Engineer: A loop tyrosine sits among hydrophobic side chains, histidines and lysines at this site on a SAF domain-containing protein. Our starting design is a helical minibinder of 78 residues.

Target: MPLVEPAFILIHPLDNVLVCCRHCEPGLAVQIDGVCETLREPIGVGHKIARRPLAPGESVVKYGAPIGSVTVAVPTGGHVHGHNMRSDYLDSHTRQTANLREETQ

Starting binder: GEEEIYKMMREGFKLLIRFILLADEKFKKKKFNKSKLAKRLANEFVKVAKSGKAYRKFIKKLEKELGISLKKYGFDDF

Predicted structure:
């Protein structure tokens, strides 16, 4: 218990999700980009939470790449997983083009 | 630039793999250089991170190598 590590990390600057570093119970207060949010459900290691509000149909970006889209609105700190997210249908083409900006500077 | 983004992704994936190795019942008490393994896997990851097909193939290879399912660590989204 004395080891204090961040509960969530940002892997890529374009990501709109954070990745969980340790099991978190609902009710845990977390700071996300300076905003205090309370977790609504258990979040396990490796799982995603929204870094900011996500609108229905918005792409979920992890590792700088679109990995799917949310099917409903997800508030900041909300768990993003199979219950509210879909893969970008056979996503081999779409993933390469959606939120990856090779010209970004 | 692009080089610094690759460094951040590599470090982030390395950290994620280390967290998994430190948390997973199969690996948390095993004595091996977890950081070295995570670093190698992160170097492989960044080569495939921009292709959904290559990424999914890499994740399946990683599951086979580690002998664990990564589904419980949020990798079953794709």
């Amino acid at each position: 218990m004395p080891l204090v590590e961040p509960a969530f990390i940002l892997i890529h600057p374009l990501d709109n999700v954070l990745v969980c570093c340790r099991h978190c119970e609902p009710g845990l207060a977390v700071q996300i980009d300076g905003v205090c949010e309370t977790l609504r459900e258990p979040i396990g290691v490796g799982h995603k939470i929204a870094r900011r509000p996500l609108a229905p149909g918005e792409s979920v970006v992890k590792y700088g790449a679109p990995i799917g889209s949310v099917t409903v609105a997800v508030p900041t700190g909300g768990h993003v997983h199979g219950h509210n997210m879909r893969s970008d249908y056979l996503d081999s083409h779409t993933r390469q083009t959606a939120n990856l900006r090779e010209e970004t500077q | 630039g692009e080089e610094e983004i690759y460094k951040m992704m590599r470090e982030g994936f390395k950290l994620l793999i280390r967290f998994i190795l430190l948390a997973d019942e199969k690996f948390k008490k095993k004595k091996f250089n977890k950081s070295k393994l995570a670093k190698r896997l992160a170097n492989e990851f960044v080569k495939v991170a921009k292709s959904g097909k290559a990424y999914r193939k890499f994740i399946k290879k990683l599951e086979k190598e580690l002998g664990i399912s990564l589904k419980k660590y949020g990798f079953d989204d794709f």

How do they meet?

Analyst: That tyrosine, target Y63, lies against binder F13, F45 and Y55. The binder's first helix covers target L10 through P13, V19 and C21, while its C-terminal loop reaches target V45, H47, K48 and M85. All structures and outcomes here are computed, not measured.

Engineer: What do A23W and G74Q do to the binder?

Analyst: The variant ranks far worse. Before the substitutions, A23 in helix 1 grazes target V45, and the backbone of loop residue G74 hydrogen-bonds to target H47. Afterward the binder has no reliable placement. Either site may lack room for a larger side chain.

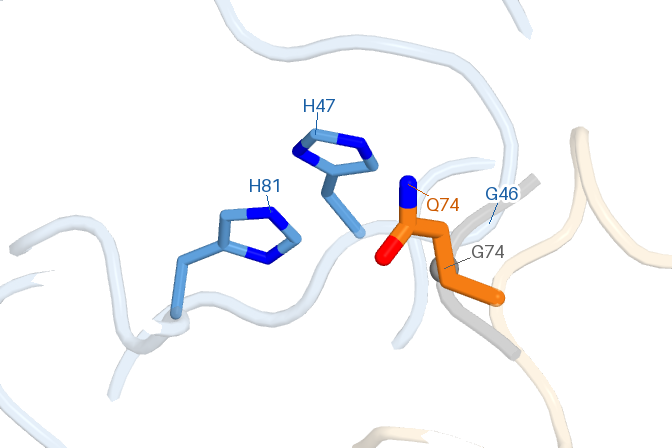
G74Q is shown near target G46, H47 and H81, with the old side chain gray, the new one orange and target residues blue. Dashes in these pictures mark polar contacts in a single prediction; a bond that most other predictions lack is treated as absent in the text.

Engineer: And G52F with D77Y?

Analyst: That is a large predicted loss. G52 in helix 3 starts out just brushing target R95, while loop residue D77 forms a salt bridge with target K48. Tyrosine lacks the charge for that bridge, but with both substitutions present and no trustworthy pose, the cause stays open.

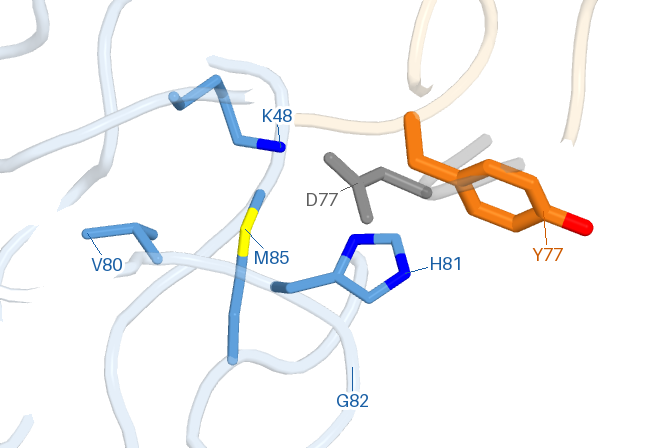
D77Y is laid onto the earlier design's pose near target K48, H81 and M85.

Engineer: What about F19A in helix 1?

Analyst: It ranks far better and becomes the best design so far. Both phenylalanine and alanine rest against target C21, so the contact alone doesn't explain the gain. Perhaps the ring crowds this spot and a methyl group lets the helix settle.

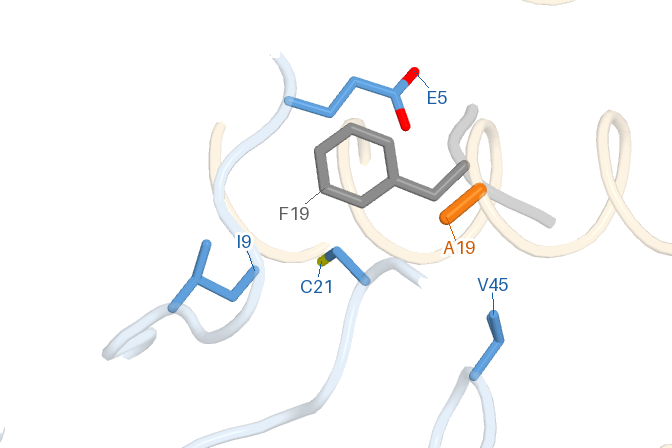
F19A appears with target E5, I9, C21 and V45.

Engineer: With A19 carried forward, how do R18E and A23P fare?

Analyst: They underperform badly in silico. R18 has a salt bridge with target E5 and A23 skims target V45, but neither replacement holds a contact. The binder shifts, its I5 leaving target H12 and P13 as its L16 picks up target I11 and Y63. Charge reversal could be responsible, as could proline disrupting the helix.

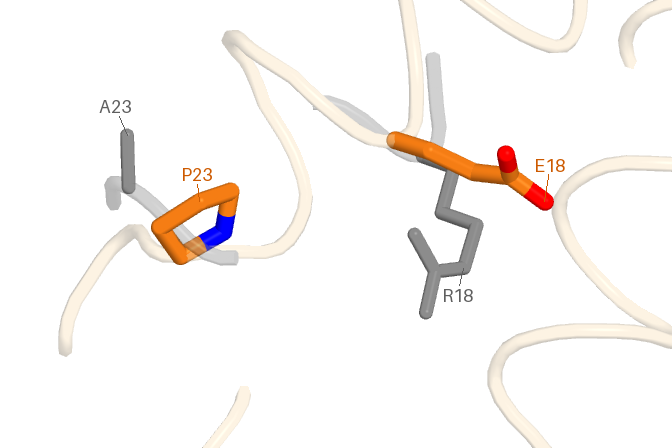
R18E and A23P are shown with the old binder laid onto the new pose and no target residue near enough to draw.

Engineer: What does G74D do alone?

Analyst: The variant is expected to be a much weaker binder. The backbone hydrogen bond moves from target H47 to K62, and the aspartate meets target H47 and H81 and pairs with target K48. However, the pose shifts and binder M8 loses target L10, I11 and H12. The new loop contacts seem to come at the expense of helix 1 packing.

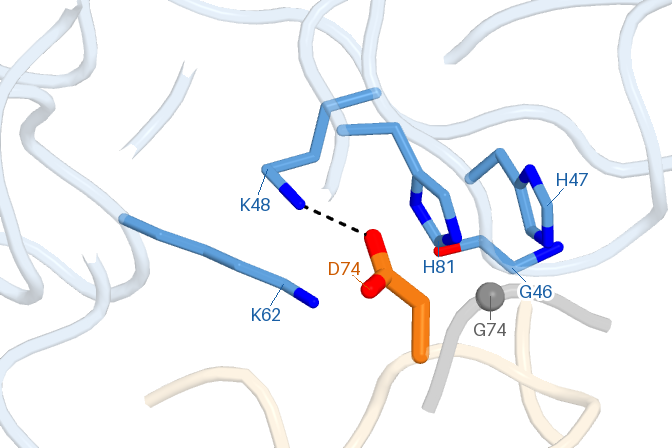
G74D is drawn among target H47, K48, K62 and H81.

Engineer: How about K34Y and A38F in helix 2?

Analyst: Together they rank far worse. Neither original residue holds on to the target, whereas Y34 makes a backbone-to-backbone hydrogen bond with target C21, and F38 lies against target C21 and V45. These added contacts don't account for the loss.

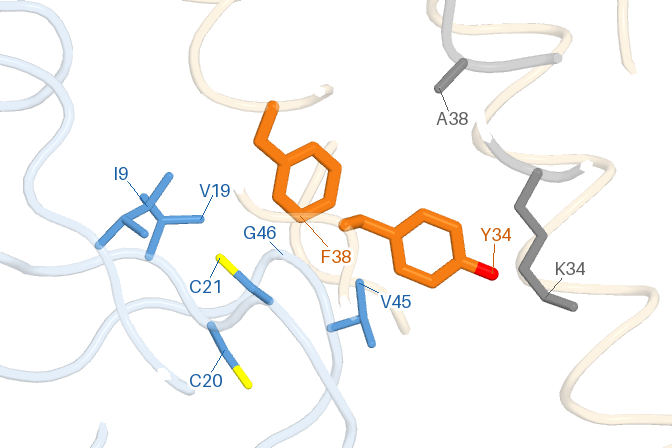
A38F and K34Y appear near target C21 and V45, with the old binder laid onto the new pose.

Engineer: And Y73T in the loop?

Analyst: It is a predicted loss. Y73 leans on target V45, while threonine meets target H81 in a different pose. The aromatic ring may help position the loop in a way that a short polar side chain cannot.

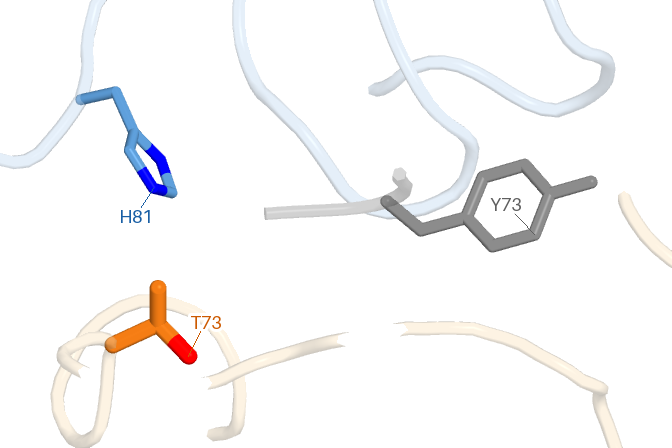
Y73T is shown beside target H81, with the old binder laid onto the new pose.

Engineer: What happens with G52R and F75L?

Analyst: This variant outperforms the best design so far in silico and takes its place. G52 only grazes target A65 and P66, but arginine reaches out to hydrogen-bond with the P66 backbone. Loop position 75 stays marginal, brushing target K62 and Y63 before and only Y63 after. As the pose shifts, binder Y55 gains a hydrogen bond to target Y63, and binder G74 and D77 engage target K62. Either substitution, or both, could supply the gain.

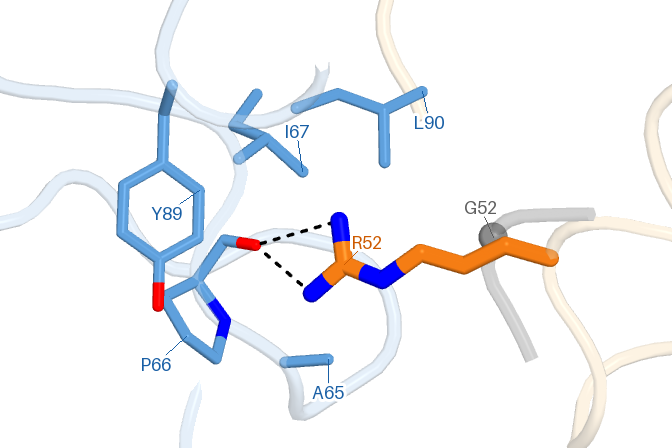
G52R appears near target A65, P66 and I67, with the old binder laid onto the new pose.

Engineer: Building on A19, R52 and L75, what about M9Q with D77L?

Analyst: The predicted loss is large. In helix 1, Q9 keeps methionine's contacts with target I11 and H12 but drops target Y63. L77 trades aspartate's salt bridges with target K48 and K62 for contact with target H81. Binder R52 also moves from target P66 to D88. Losing the charge pairing plausibly hurts, though M9Q may contribute.

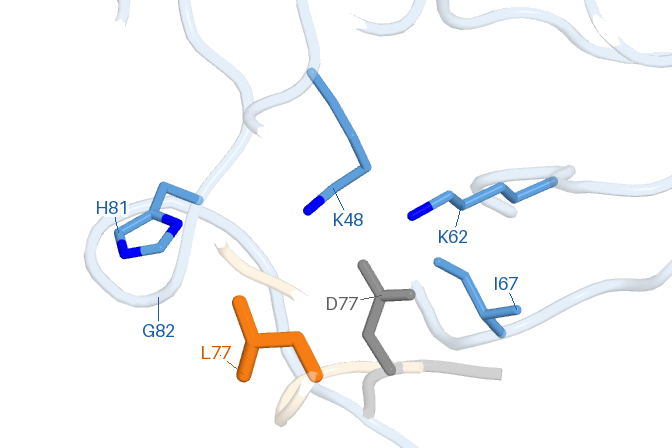
D77L is drawn with target K48, K62, I67 and H81.

Engineer: How does F78M do at the C-terminus?

Analyst: It ranks about the same, so F78 stays. Phenylalanine spans target Y63, A65 and I67, while methionine keeps only I67. The ring's wider coverage appears dispensable.

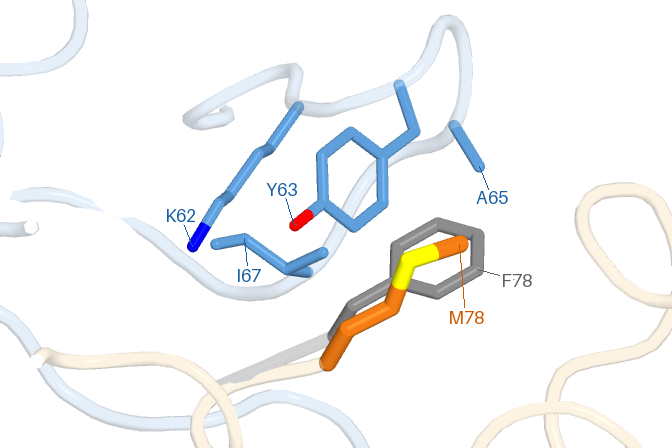
F78M is shown with target Y63, A65 and I67.

Engineer: And L75W with F78I?

Analyst: This pair underperforms in silico. W75, like leucine, hardly reaches the target, and I78 retains only target I67. Hydrogen bonds from binder Y55 to target Y63 and from binder G74 to target K62 disappear. Since methionine tolerates the same reduced contact at 78, tryptophan's bulk or isoleucine's branching may be unsettling the loop.

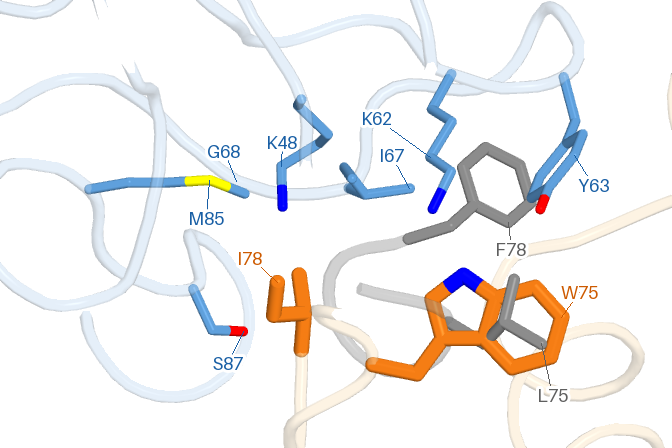
F78I and L75W appear near target K62, Y63 and I67, with the old binder laid onto the new pose.

Engineer: What of Y55R and R56P in helix 3?

Analyst: The result is expected to be a weaker binder. R55 still lies against target Y63, now hydrogen-bonding to the backbone there and at target K62. P56 meets target Y89, where R56 has no lasting partner. Meanwhile, binder G74 loses its bond to target K62, and binder F78 leaves target A65. Losing the ring or distorting the helix could each be the cause.

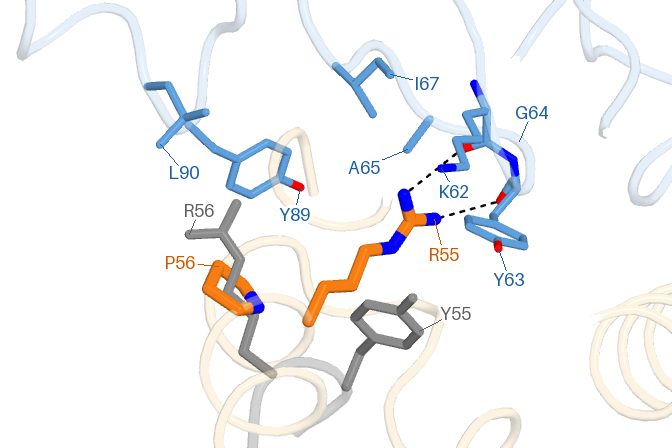
Y55R and R56P are drawn with target K62, Y63 and Y89.

Engineer: And Y55A by itself?

Analyst: It ranks far worse. Y55 both presses against target Y63 and hydrogen-bonds to it, and the alanine variant has no dependable pose. This suggests that the tyrosine is an anchor, though it doesn't separate the ring's role from the hydroxyl's.

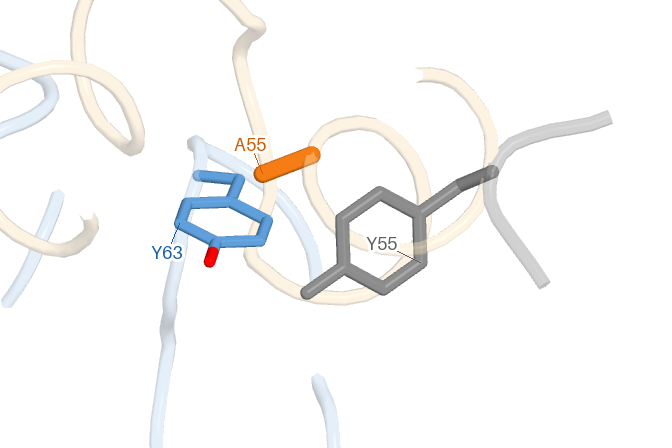
Y55A is laid onto the earlier design's pose beside target Y63.

Engineer: How do L16K and D77Y compare?

Analyst: They bring a large predicted loss. In helix 1, K16 keeps leucine's contact with target V19 but puts a positive charge near target K62. Y77 gives up the salt bridges and merely skims target K48 and G82, and the pose shifts. Both substitutions probably make the binder a poorer electrostatic match for these lysines.

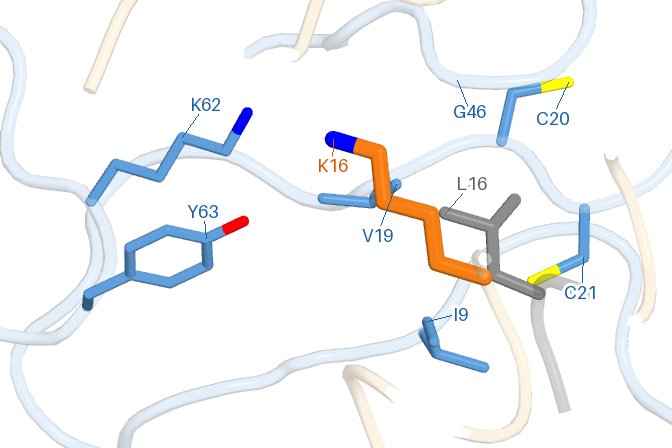
L16K is shown among target V19, G46 and K62.

Engineer: What does M8F do in helix 1?

Analyst: The ranking is essentially unchanged. Phenylalanine covers target L10 through P13 just as methionine does, so this patch seems to accept either hydrophobic shape. Binder R56 gains target Y89, while binder M9 loses target I11. M8 is retained.

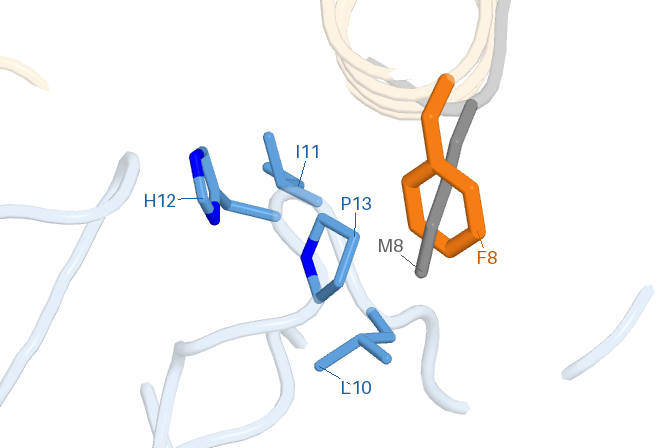
M8F appears against target L10, I11, H12 and P13.

Engineer: And M8F combined with L15K?

Analyst: That also comes out about level in silico and isn't kept. F8 covers the same patch, and K15 touches target I9 as leucine does. The hydrocarbon part of lysine may stand in for leucine here.

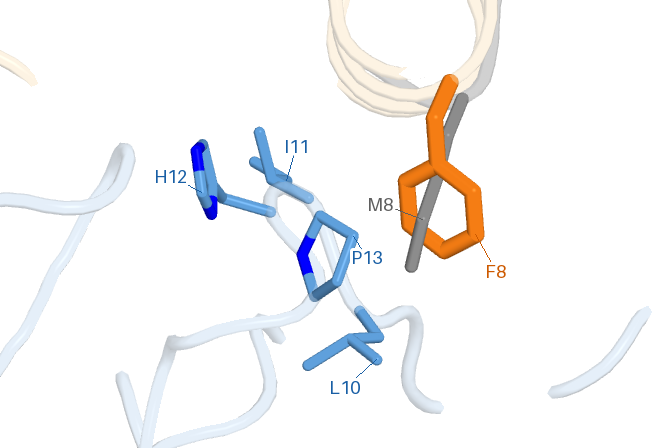
M8F in this paired variant is drawn with target L10, I11, H12 and P13.

Engineer: What about R52M?

Analyst: A much weaker binder is predicted. Methionine's side chain cannot donate arginine's hydrogen bond to the backbone of target P66, and the variant cannot be placed with confidence. With L75 unchanged, this suggests that arginine's charged, hydrogen-bonding tip matters and that a long side chain alone is insufficient.

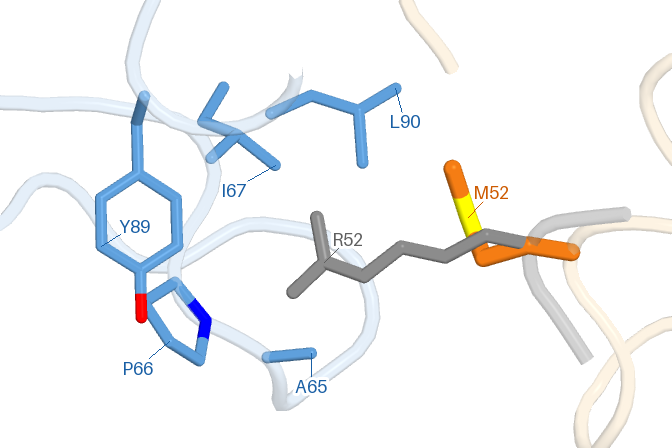
R52M is laid onto the earlier design's pose near target A65, P66 and I67.

Engineer: How does G12T fare in helix 1?

Analyst: It makes little difference to the ranking, and G12 stays. Threonine turns glycine's glancing contact with target I9 and I11 into fuller packing, and binder L16 gains target C21. There seems to be room here, but no reward for filling it.

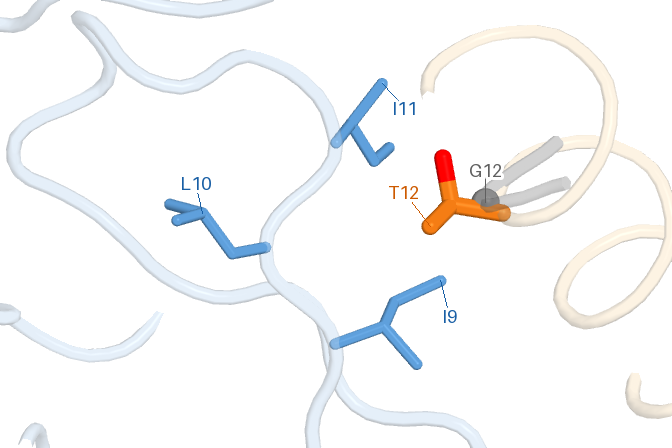
G12T is shown beside target I9, L10 and I11.

Engineer: And R56F with L75E?

Analyst: The variant underperforms by a wide margin in silico. R56 has no stable partner and L75 only brushes target Y63, yet replacing them leaves no reliable pose. The contacts don't explain this result.

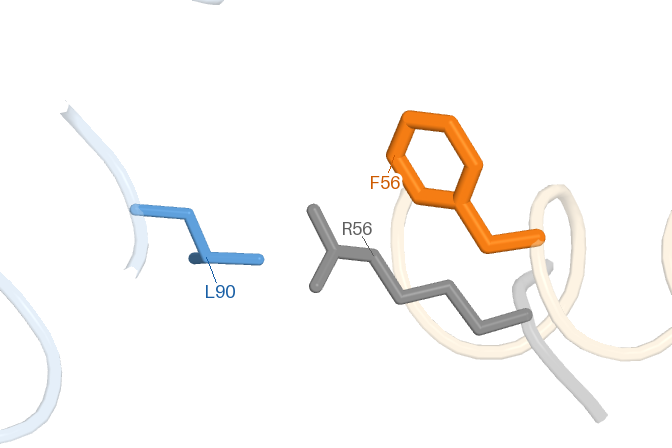
R56F is laid onto the earlier design's pose near target L90.

Engineer: Which design is best overall?

Analyst: The one carrying F19A, G52R and F75L. It ranks far better than the start, and its interface is predicted with confidence.

Its sequence: GEEEIYKMMREGFKLLIRAILLADEKFKKKKFNKSKLAKRLANEFVKVAKSRKAYRKFIKKLEKELGISLKKYGLDDF

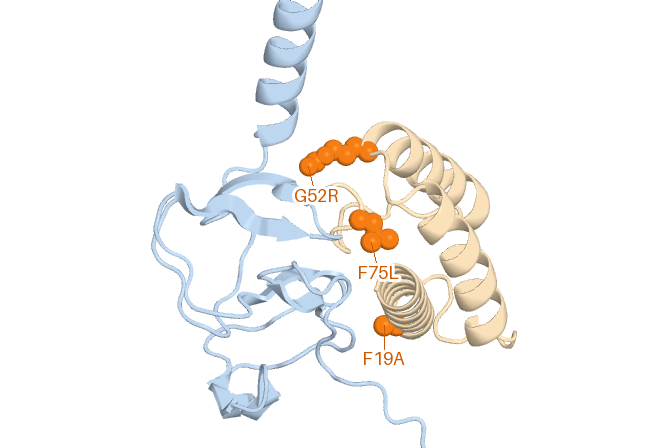
The whole complex shows the target in pale blue and the binder in pale orange, with side chains that differ from the start as orange spheres.

Engineer: So what does this target want from a binder?

Analyst: The predictions favor a largely hydrophobic face on helix 1, with binder I5, M8 and M9 over the target's L10 to P13 loop, binder L16 on target V19, and a small alanine at 19 against target C21. Binder R18 adds a salt bridge with target E5. Around target Y63, the best design places F45 and Y55, the latter also hydrogen-bonding, while its R52 reaches the backbone of target P66. In the binder's loop, the predictions prefer tyrosine at 73 against target V45, glycine at 74, and aspartate at 77 facing target K48 and K62, although the evidence for D77, as for R18, comes from paired substitutions.

On the binder, F8, T12, M78 and, alongside F8, K15 are tolerated without predicted gain. The predictions argue against a bulky ring at 19, shrinking Y55 or Y73, methionine at 52 and aspartate at 74. Less directly, they disfavor proline in the helices and positive charge near target K62. Added contacts do not by themselves bring a predicted gain, especially when they displace existing ones.